Q: What surface of the target does this binder cover?

A: Mostly the strands of small ribosomal subunit protein bS6, from unclassified Candidatus Omnitrophota, along with neighbouring loops. All structures and binding effects here are computed, not measured.

Q: The target sequence is: MKKYEGLFILKPNLSDEEYGKLTAAVVEVITKNGGKVDGKEEMGTKDLAYPIKKEKKGRYFLVYFTAEPQSITAIERLYKINESVLRAVIFIHEVPA

The starting minibinder, 78 residues long, is: QSPEREVLELIKEYLRGGSIDVERFRRRLNRAINAAAKGSRRRRRRVIDLLEFYAGIPKSPEAIALLEEALARLRALQ

Backbone model:
């Protein structure tokens, strides 16, 4: 297993309940694919330089997790089909020297 | 430190602090881009992906111009 960072731009203007369900769904994608969430950071809502999926703002969310490298493609695919996830990128947390 | 890590840290600092010191941003970005330009095609792709993540990115025209120049430089090497 390796350590990863997921950086997300989420749909803005959600109620607290809807946002909670969305971040839980983001985490669930990782855990259902055999990963373990090590930490999360709420980064706040920011104006976007250009619209993404017709949204002019985005809510930034960061997840630190451990997962098998072979599961990352499936995880990324699941984020791509979620309309409330405007953009997601996953990076290996430690890059070899 | 890797260029991917440096760019990611720049993104996080922006998200946490909300403002950009353009001189410091220029210096750190240029260091990362110079390192990425010397690296593998895959490393440059990863840095390009991170720079494109700056969609919610600084309102400073100078910082935007630096990001666009960096993207153009790395894309030309691909």
């Amino acid at each position: 297993m390796k350590k990863y960072e997921g950086l997300f731009i989420l749909k803005p203007n959600l109620s607290d309940e809807e946002y909670g369900k969305l971040t839980a769904a983001v985490v669930e994608v990782i855990t259902k694919n055999g990963g373990k969430v090590d930490g999360k950071e709420e980064m706040g809502t920011k104006d976007l330089a250009y619209p993404i999926k017709k949204e002019k703002k985005g809510r930034y969310f960061l997840v630190y997790f451990t997962a098998e490298p072979q599961s990352i493609t499936a995880i990324e695919r699941l984020y791509k089909i979620n309309e409330s996830v405007l953009r997601a990128v996953i990076f290996i947390h430690e890059v070899p020297a | 430190q890797s260029p991917e890590r440096e760019v990611l840290e720049l993104i996080k600092e922006y998200l946490r602090g909300g403002s950009i010191d353009v001189e410091r941003f220029r210096r750190r970005l240029n260091r990362a881009i110079n390192a990425a330009a010397k690296g593998s095609r895959r490393r440059r792709r990863r840095v390009i992906d991170l720079l494109e993540f700056y969609a919610g990115i600084p309102k400073s025209p100078e910082a935007i111009a630096l990001l666009e120049e960096a993207l153009a430089r790395l894309r030309a090497l691909q």

The first trial changes the binder's L to F at position 8 and L to Y at position 15. In helix 1, L8 grazes target E5 and L7, while L15 rests against target M43, K46 and Y60. True or false: this boosts affinity.

A: False; predicted affinity goes down. No reliable bound arrangement emerges, so contacts cannot explain the drop.

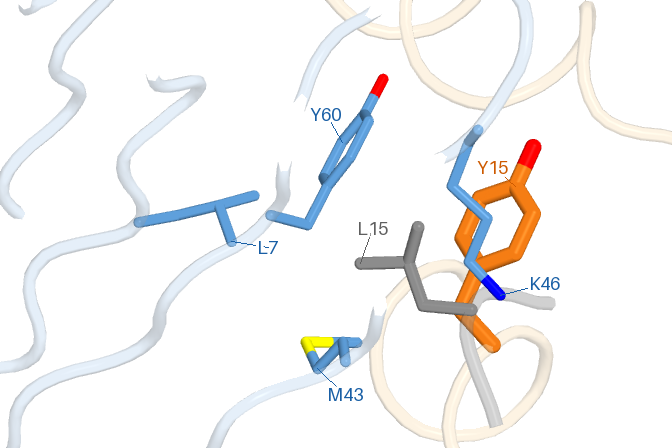
L to Y at position 15 is shown with the old side chain gray, the new one orange, and target L7, M43, K46 and Y60 blue. Here and below, any dashes link polar atoms that lie close in one sampled model; the description keeps to bonds found in a majority of the models.

Q: Next come R to N at position 5, L to Y at position 15 and K to V at position 59. Binder R5 and K59 form salt bridges with target E5 and D47, respectively. Which way does binding move?

A: Downward, in the prediction. The binder's placement is uncertain, though removing two charge pairs could contribute.

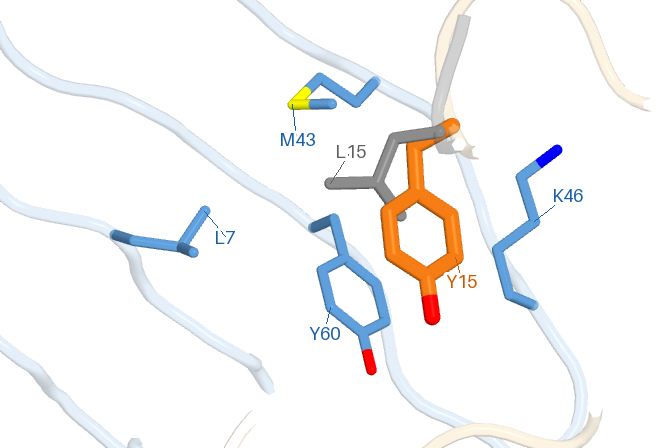
L to Y at position 15 appears with target L7, M43, K46 and Y60.

Q: Now L to Y at position 15 joins R to H at position 16 and I to V at position 57. R16 pairs with target E41; loop residue I57 has no steady partner. Does binding go down?

A: Yes, predicted binding falls sharply, again without a dependable pose. Tyrosine at position 15 is the common thread and may be too bulky, but it is never tested alone.

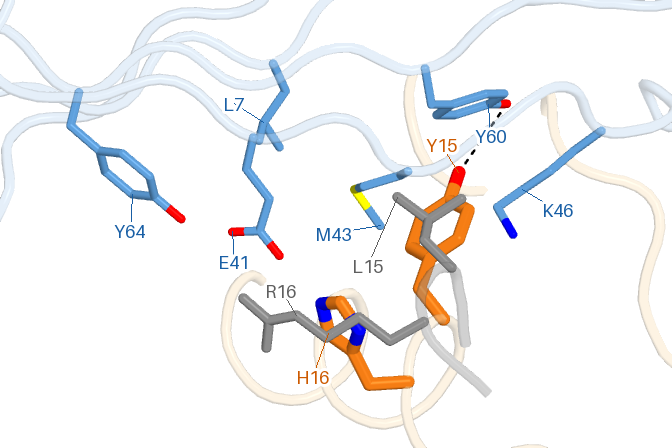
L to Y at position 15 and R to H at position 16 appear with target E41, M43, K46 and Y60.

Q: Do R to E at position 5 and G to A at position 56 make a weaker binder? R5 touches target E5 and H93; G56, in helix 3, skims the target around A49.

A: Not weaker; it is predicted to be stronger, and becomes the current lead. Binder A56 makes a backbone-to-backbone hydrogen bond with target A49 and leans on target Y50, while binder E5 only brushes target H93 and E94. Alanine may steady the helix better than flexible glycine, though either substitution could be responsible.

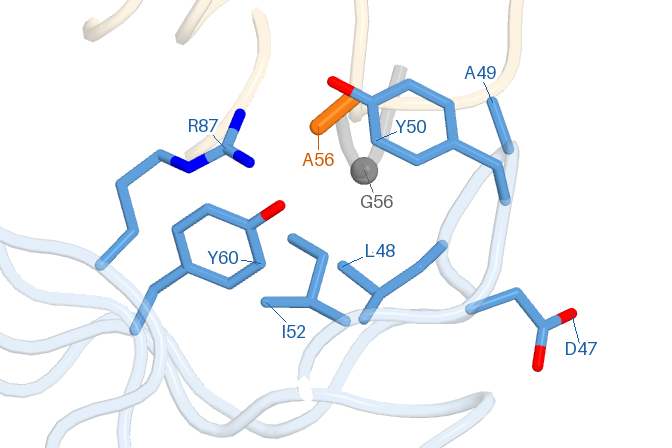
G to A at position 56 appears with target D47, L48, A49 and Y50.

Q: What affinity change is expected from S to L at position 2 and L to F at position 50? Loop residue S2 has no steady contact; L50, in helix 3, meets target F91.

A: A decrease. L2 reaches target E94 and F50 covers target V89, I90 and F91, so the added contacts leave the loss unexplained.

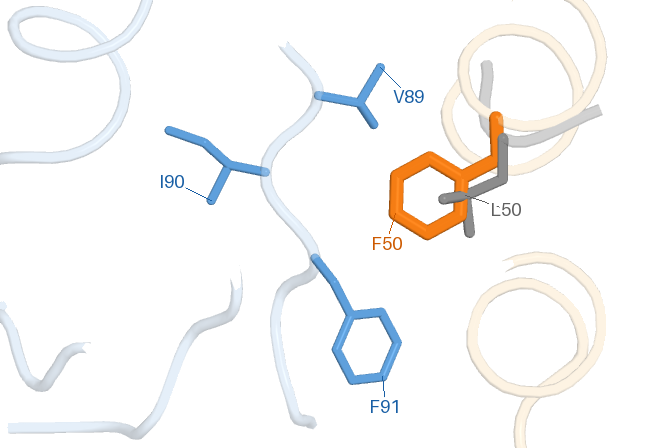
L to F at position 50 appears with target V89, I90 and F91.

Q: Take L to N at position 8, A to S at position 56 and P to M at position 58. L8 touches target E5, L7 and F91, A56 target A49 and Y50, and P58 target D47 and L48. Could this weaken the interaction?

A: Yes, it is predicted to. S56 keeps alanine's contacts and N8 hydrogen-bonds to target E5, but M58 finds no steady partner. Proline's rigidity may help hold that loop against the target.

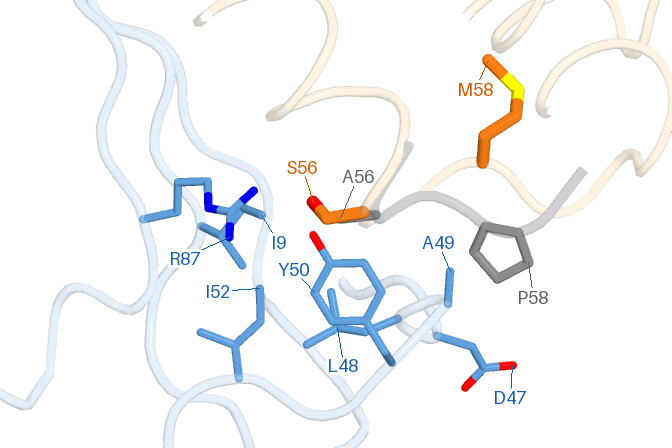
A to S at position 56 and P to M at position 58 appear with target D47, L48, A49 and Y50.

Q: True or false: L to M at position 50 and F to I at position 53 boost affinity. L50 touches target F91; F53 nestles among target L7, I9, Y60, R87 and V89.

A: False; computed affinity drops. M50 adds target V89, while I53 trades packing against target Y60 for a backbone hydrogen bond. Isoleucine may fill this broad patch less well than a ring.

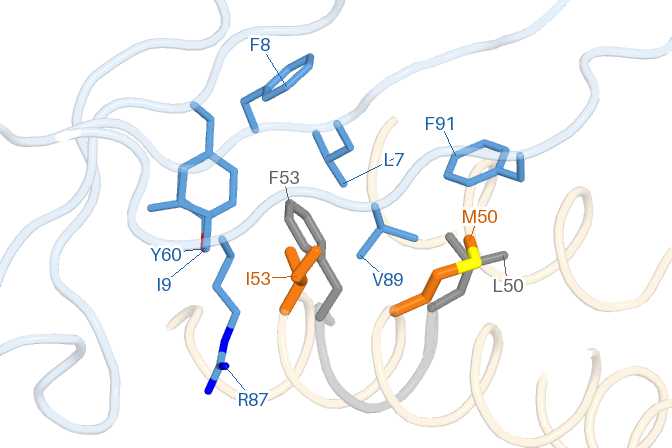
F to I at position 53 and L to M at position 50 appear with target L7, I9, Y60, V89 and F91.

Q: In what direction do E to A at position 4 and L to A at position 8 move binding? Both old residues touch target F91, and L8 also meets target E5 and L7.

A: Strongly upward, by prediction, making this the current lead. Both alanines keep target F91, and binder E5 now hydrogen-bonds to target H93. Smaller side chains may let helix 1 settle closer, though their separate effects are unknown.

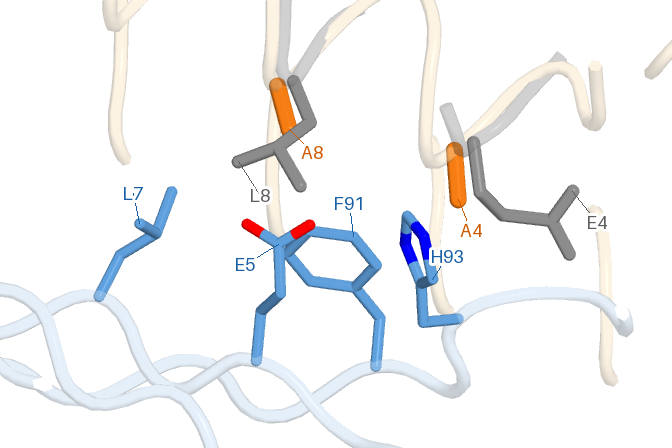
L to A at position 8 and E to A at position 4 appear with target E5, L7, F91 and H93.

Q: Does binding go down after Q to M at position 1 and E to Q at position 5? Q1 has no steady partner; binder E5 hydrogen-bonds to target H93 and the backbone of target E94.

A: No, predicted binding stays about level, and the current lead stands. M1 grazes target E94; Q5 keeps the backbone bond and adds one to target E5. Negative charge seems dispensable here.

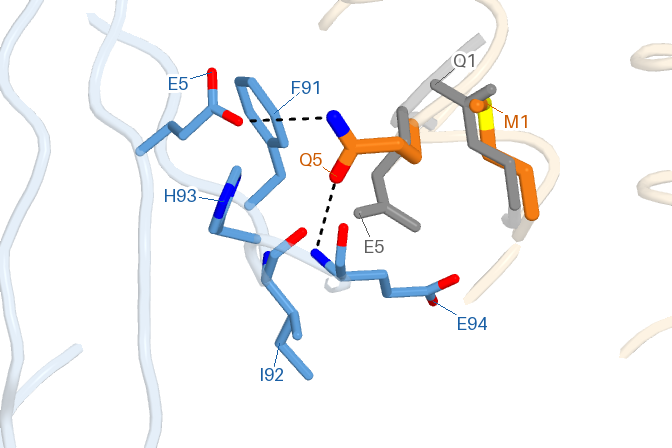
E to Q at position 5 and Q to M at position 1 appear with target E5, H93 and E94.

Q: Is the binder weaker with K to N at position 12 and D to E at position 49? K12 forms a salt bridge with target E5 and lies against target L62; D49 touches target V89.

A: Yes, much weaker in the model. N12 loses the bridge, and E49 sits near the similarly charged target E76. Both could hurt.

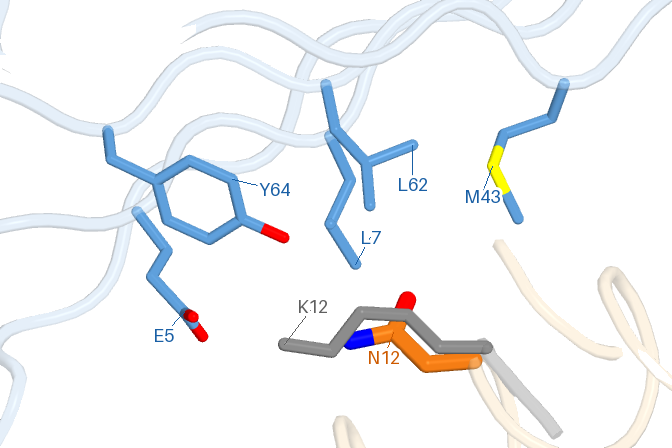
K to N at position 12 appears with target E5, L7 and L62.

Q: What affinity change is expected when K to N at position 12 comes instead with A to L at position 4, where alanine touches target F91?

A: A large decrease. N12 hydrogen-bonds to target E5, but L4 has no lasting contact. Asparagine probably cannot replace lysine's reach and charge, and leucine may not fit.

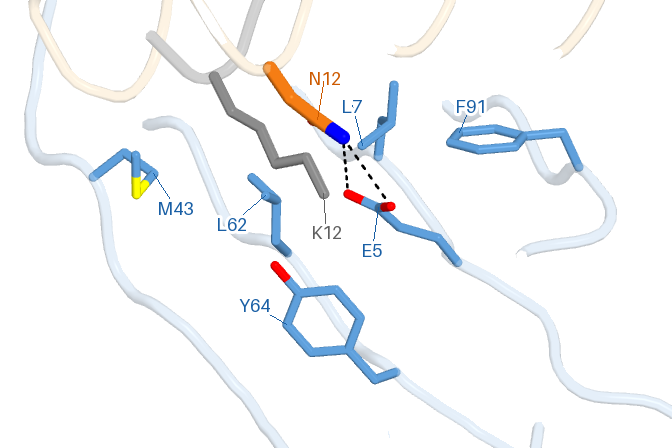
K to N at position 12 appears with target E5, L62 and F91.

Q: Could A to I at position 4 and I to W at position 57 weaken the interaction? A4 touches target F91, and I57 now rests on target Y60.

A: Yes, the predicted weakening is large. Neither replacement holds a steady contact, suggesting that extra bulk is poorly accommodated at one or both sites.

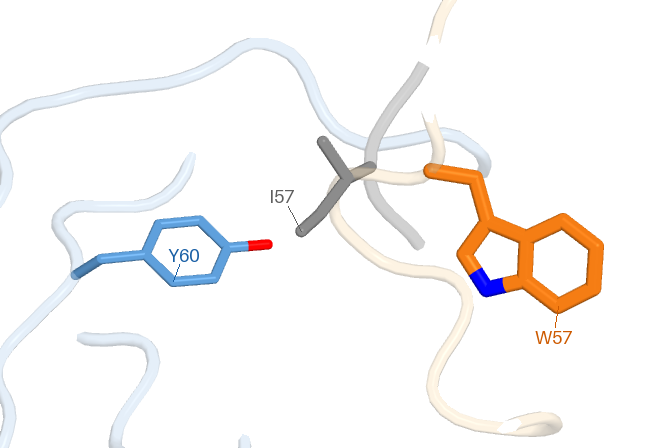
I to W at position 57 appears with target Y60.

Q: Next are L to H at position 15, R to M at position 16 and I to M at position 57. Together, the old residues cover target E41, M43, K46 and Y60. True or false: affinity rises.

A: False; predicted affinity falls steeply, with no trustworthy pose. Putting a polar ring on a greasy patch and removing arginine's charge are plausible costs.

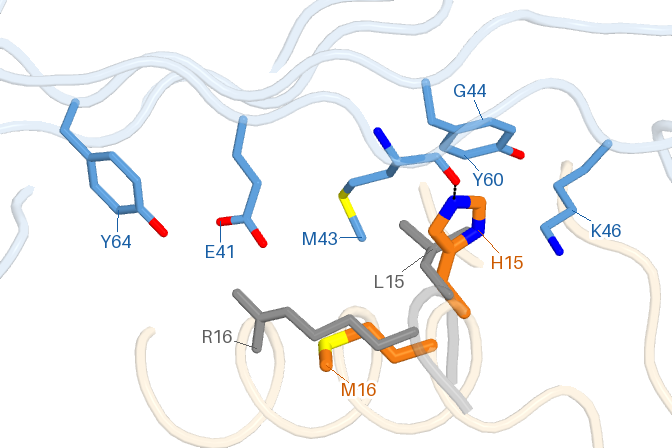
L to H at position 15 and R to M at position 16 appear with target E41, M43, K46 and Y60.

Q: Which way does binding move with E to Q at position 5 and F to N at position 53? Binder E5 engages target H93 and E94; F53 fills the patch around target I9.

A: Far downward, as modelled. N53 retains only target R87 and V89. Since glutamine at position 5 seems tolerated in an earlier trial, losing the hydrophobic ring is the likelier cause.

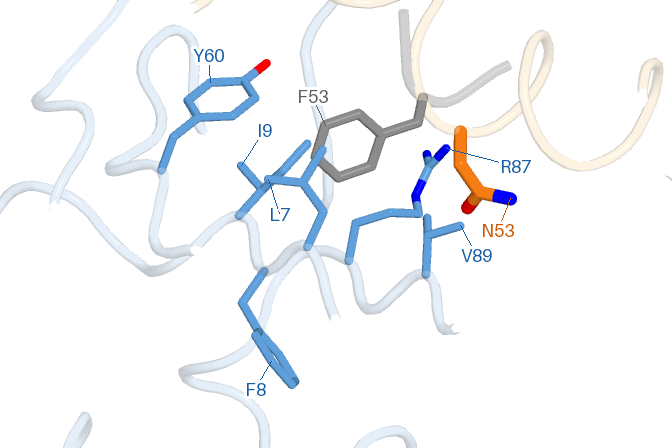
F to N at position 53 appears with target L7, F8, I9, Y60, R87 and V89.

Q: Does binding go down with G to A at position 39, Y to A at position 54 and A to T at position 55? G39 and Y54 lack steady contacts; A55 grazes target A49 and Y50.

A: No, predicted binding goes up, and this becomes the current lead. T55 both hydrogen-bonds to and presses against target Y50, as suits a side chain with a hydroxyl and a methyl. Neither new alanine makes steady contact, though they might help indirectly.

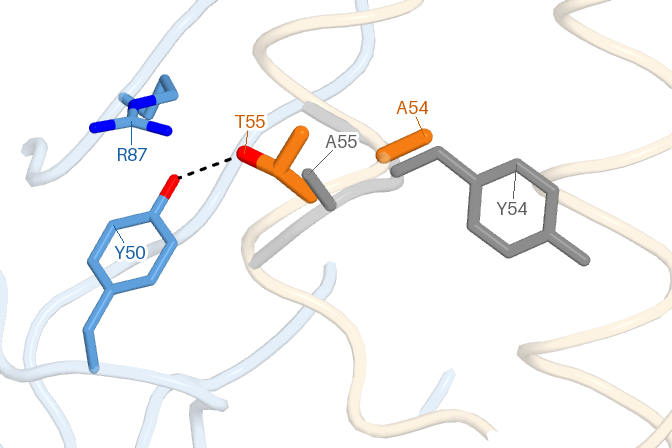
A to T at position 55 and Y to A at position 54 appear with target Y50 and R87.

Q: Do L to Q at position 10, I to V at position 57 and L to I at position 71 make a weaker binder? Only I57 steadily touches the target, at Y60.

A: Yes, weaker by prediction. V57 keeps target Y60, but binder A4, D49 and P58 lose contacts, perhaps through altered packing within the binder.

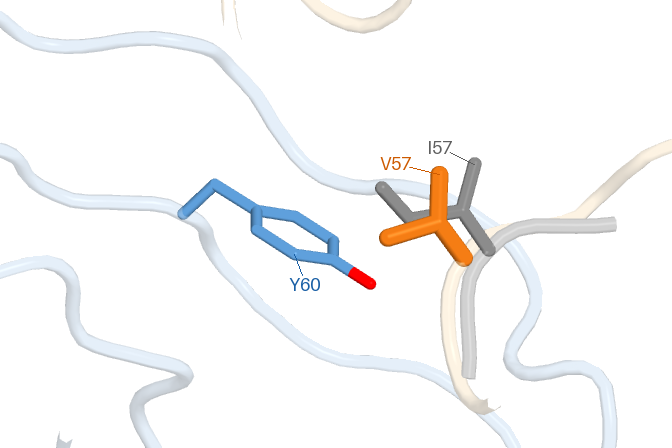
I to V at position 57 appears with target Y60.

Q: What affinity change is expected from I to V at position 57 with E to R at position 13, where glutamate has no steady partner?

A: A decrease. R13 gains no contact and V57 still meets target Y60, but binder K12 leaves target L62. The recurring valine is a suspect, though never isolated.

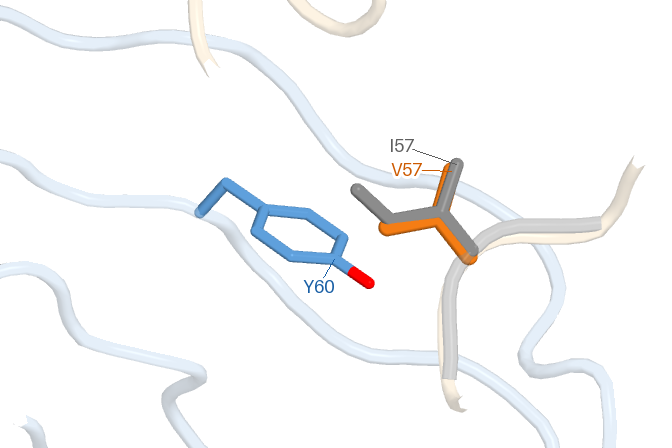
I to V at position 57 is shown beside target Y60.

Q: Could A to Y at position 4, E to L at position 52 and A to K at position 56 weaken the interaction? A4 touches target F91; E52 and A56 make backbone hydrogen bonds with target R87 and A49, respectively.

A: Yes, severely, according to the prediction. No reliable pose is available, but crowding at the two alanine sites is plausible.

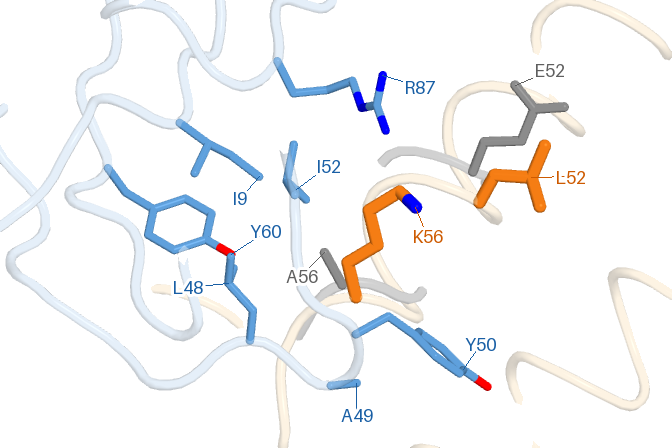
A to K at position 56 and E to L at position 52 appear with target A49, Y50 and R87.

Q: True or false: S to G at position 2 and I to L at position 11 boost affinity. S2 has no steady contact; I11 sits against target L7.

A: False; computed affinity drops sharply. G2 has no partner, L11 scarcely reaches target L7, and binder E9 approaches the like-charged target E5. Different branching or a looser chain end may shift helix 1.

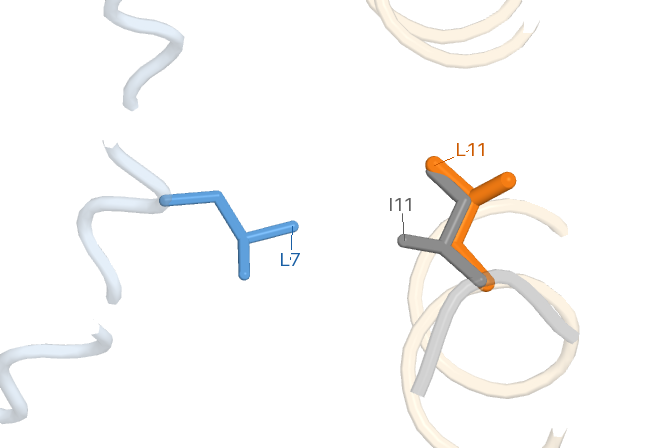
I to L at position 11 appears with target L7.

Q: Which design comes out best overall?

A: The one carrying A4, E5, A8, A39, A54, T55 and A56. It is predicted to bind far better than the start, with a confidently modelled interface.

Its sequence is: QSPAEEVAELIKEYLRGGSIDVERFRRRLNRAINAAAKASRRRRRRVIDLLEFATAIPKSPEAIALLEEALARLRALQ

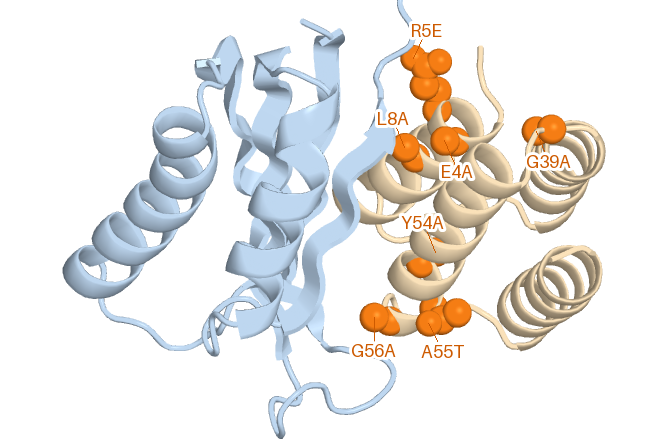
The whole final complex shows the target in pale blue, the binder in pale orange and side chains differing from the start as orange spheres.

Q: What does this target want from a binder?

A: The predictions favor a close-fitting hydrophobic centre with polar edges, although single-position preferences are inferred from grouped substitutions. On binder helix 1, they favor small A4 and A8 against target F91, branched I11 against target L7, and aliphatic L15 against target M43, K46 and Y60. Long, positive K12 and R16 pair with target E5 and E41, while binder position 5 appears to accept glutamate or glutamine.

On helix 3, they favor L50 over target V89 and F91, aromatic F53 in the patch around target I9, T55 bonding to target Y50, and small A56 beside target A49. Binder I57 and P58 extend the packing into the loop.

They argue against bulk at binder positions 4, 8 and 56, rings at 15, short neutral residues at 12, losing the ring at 53, replacing I57, and extending an acid toward target E76.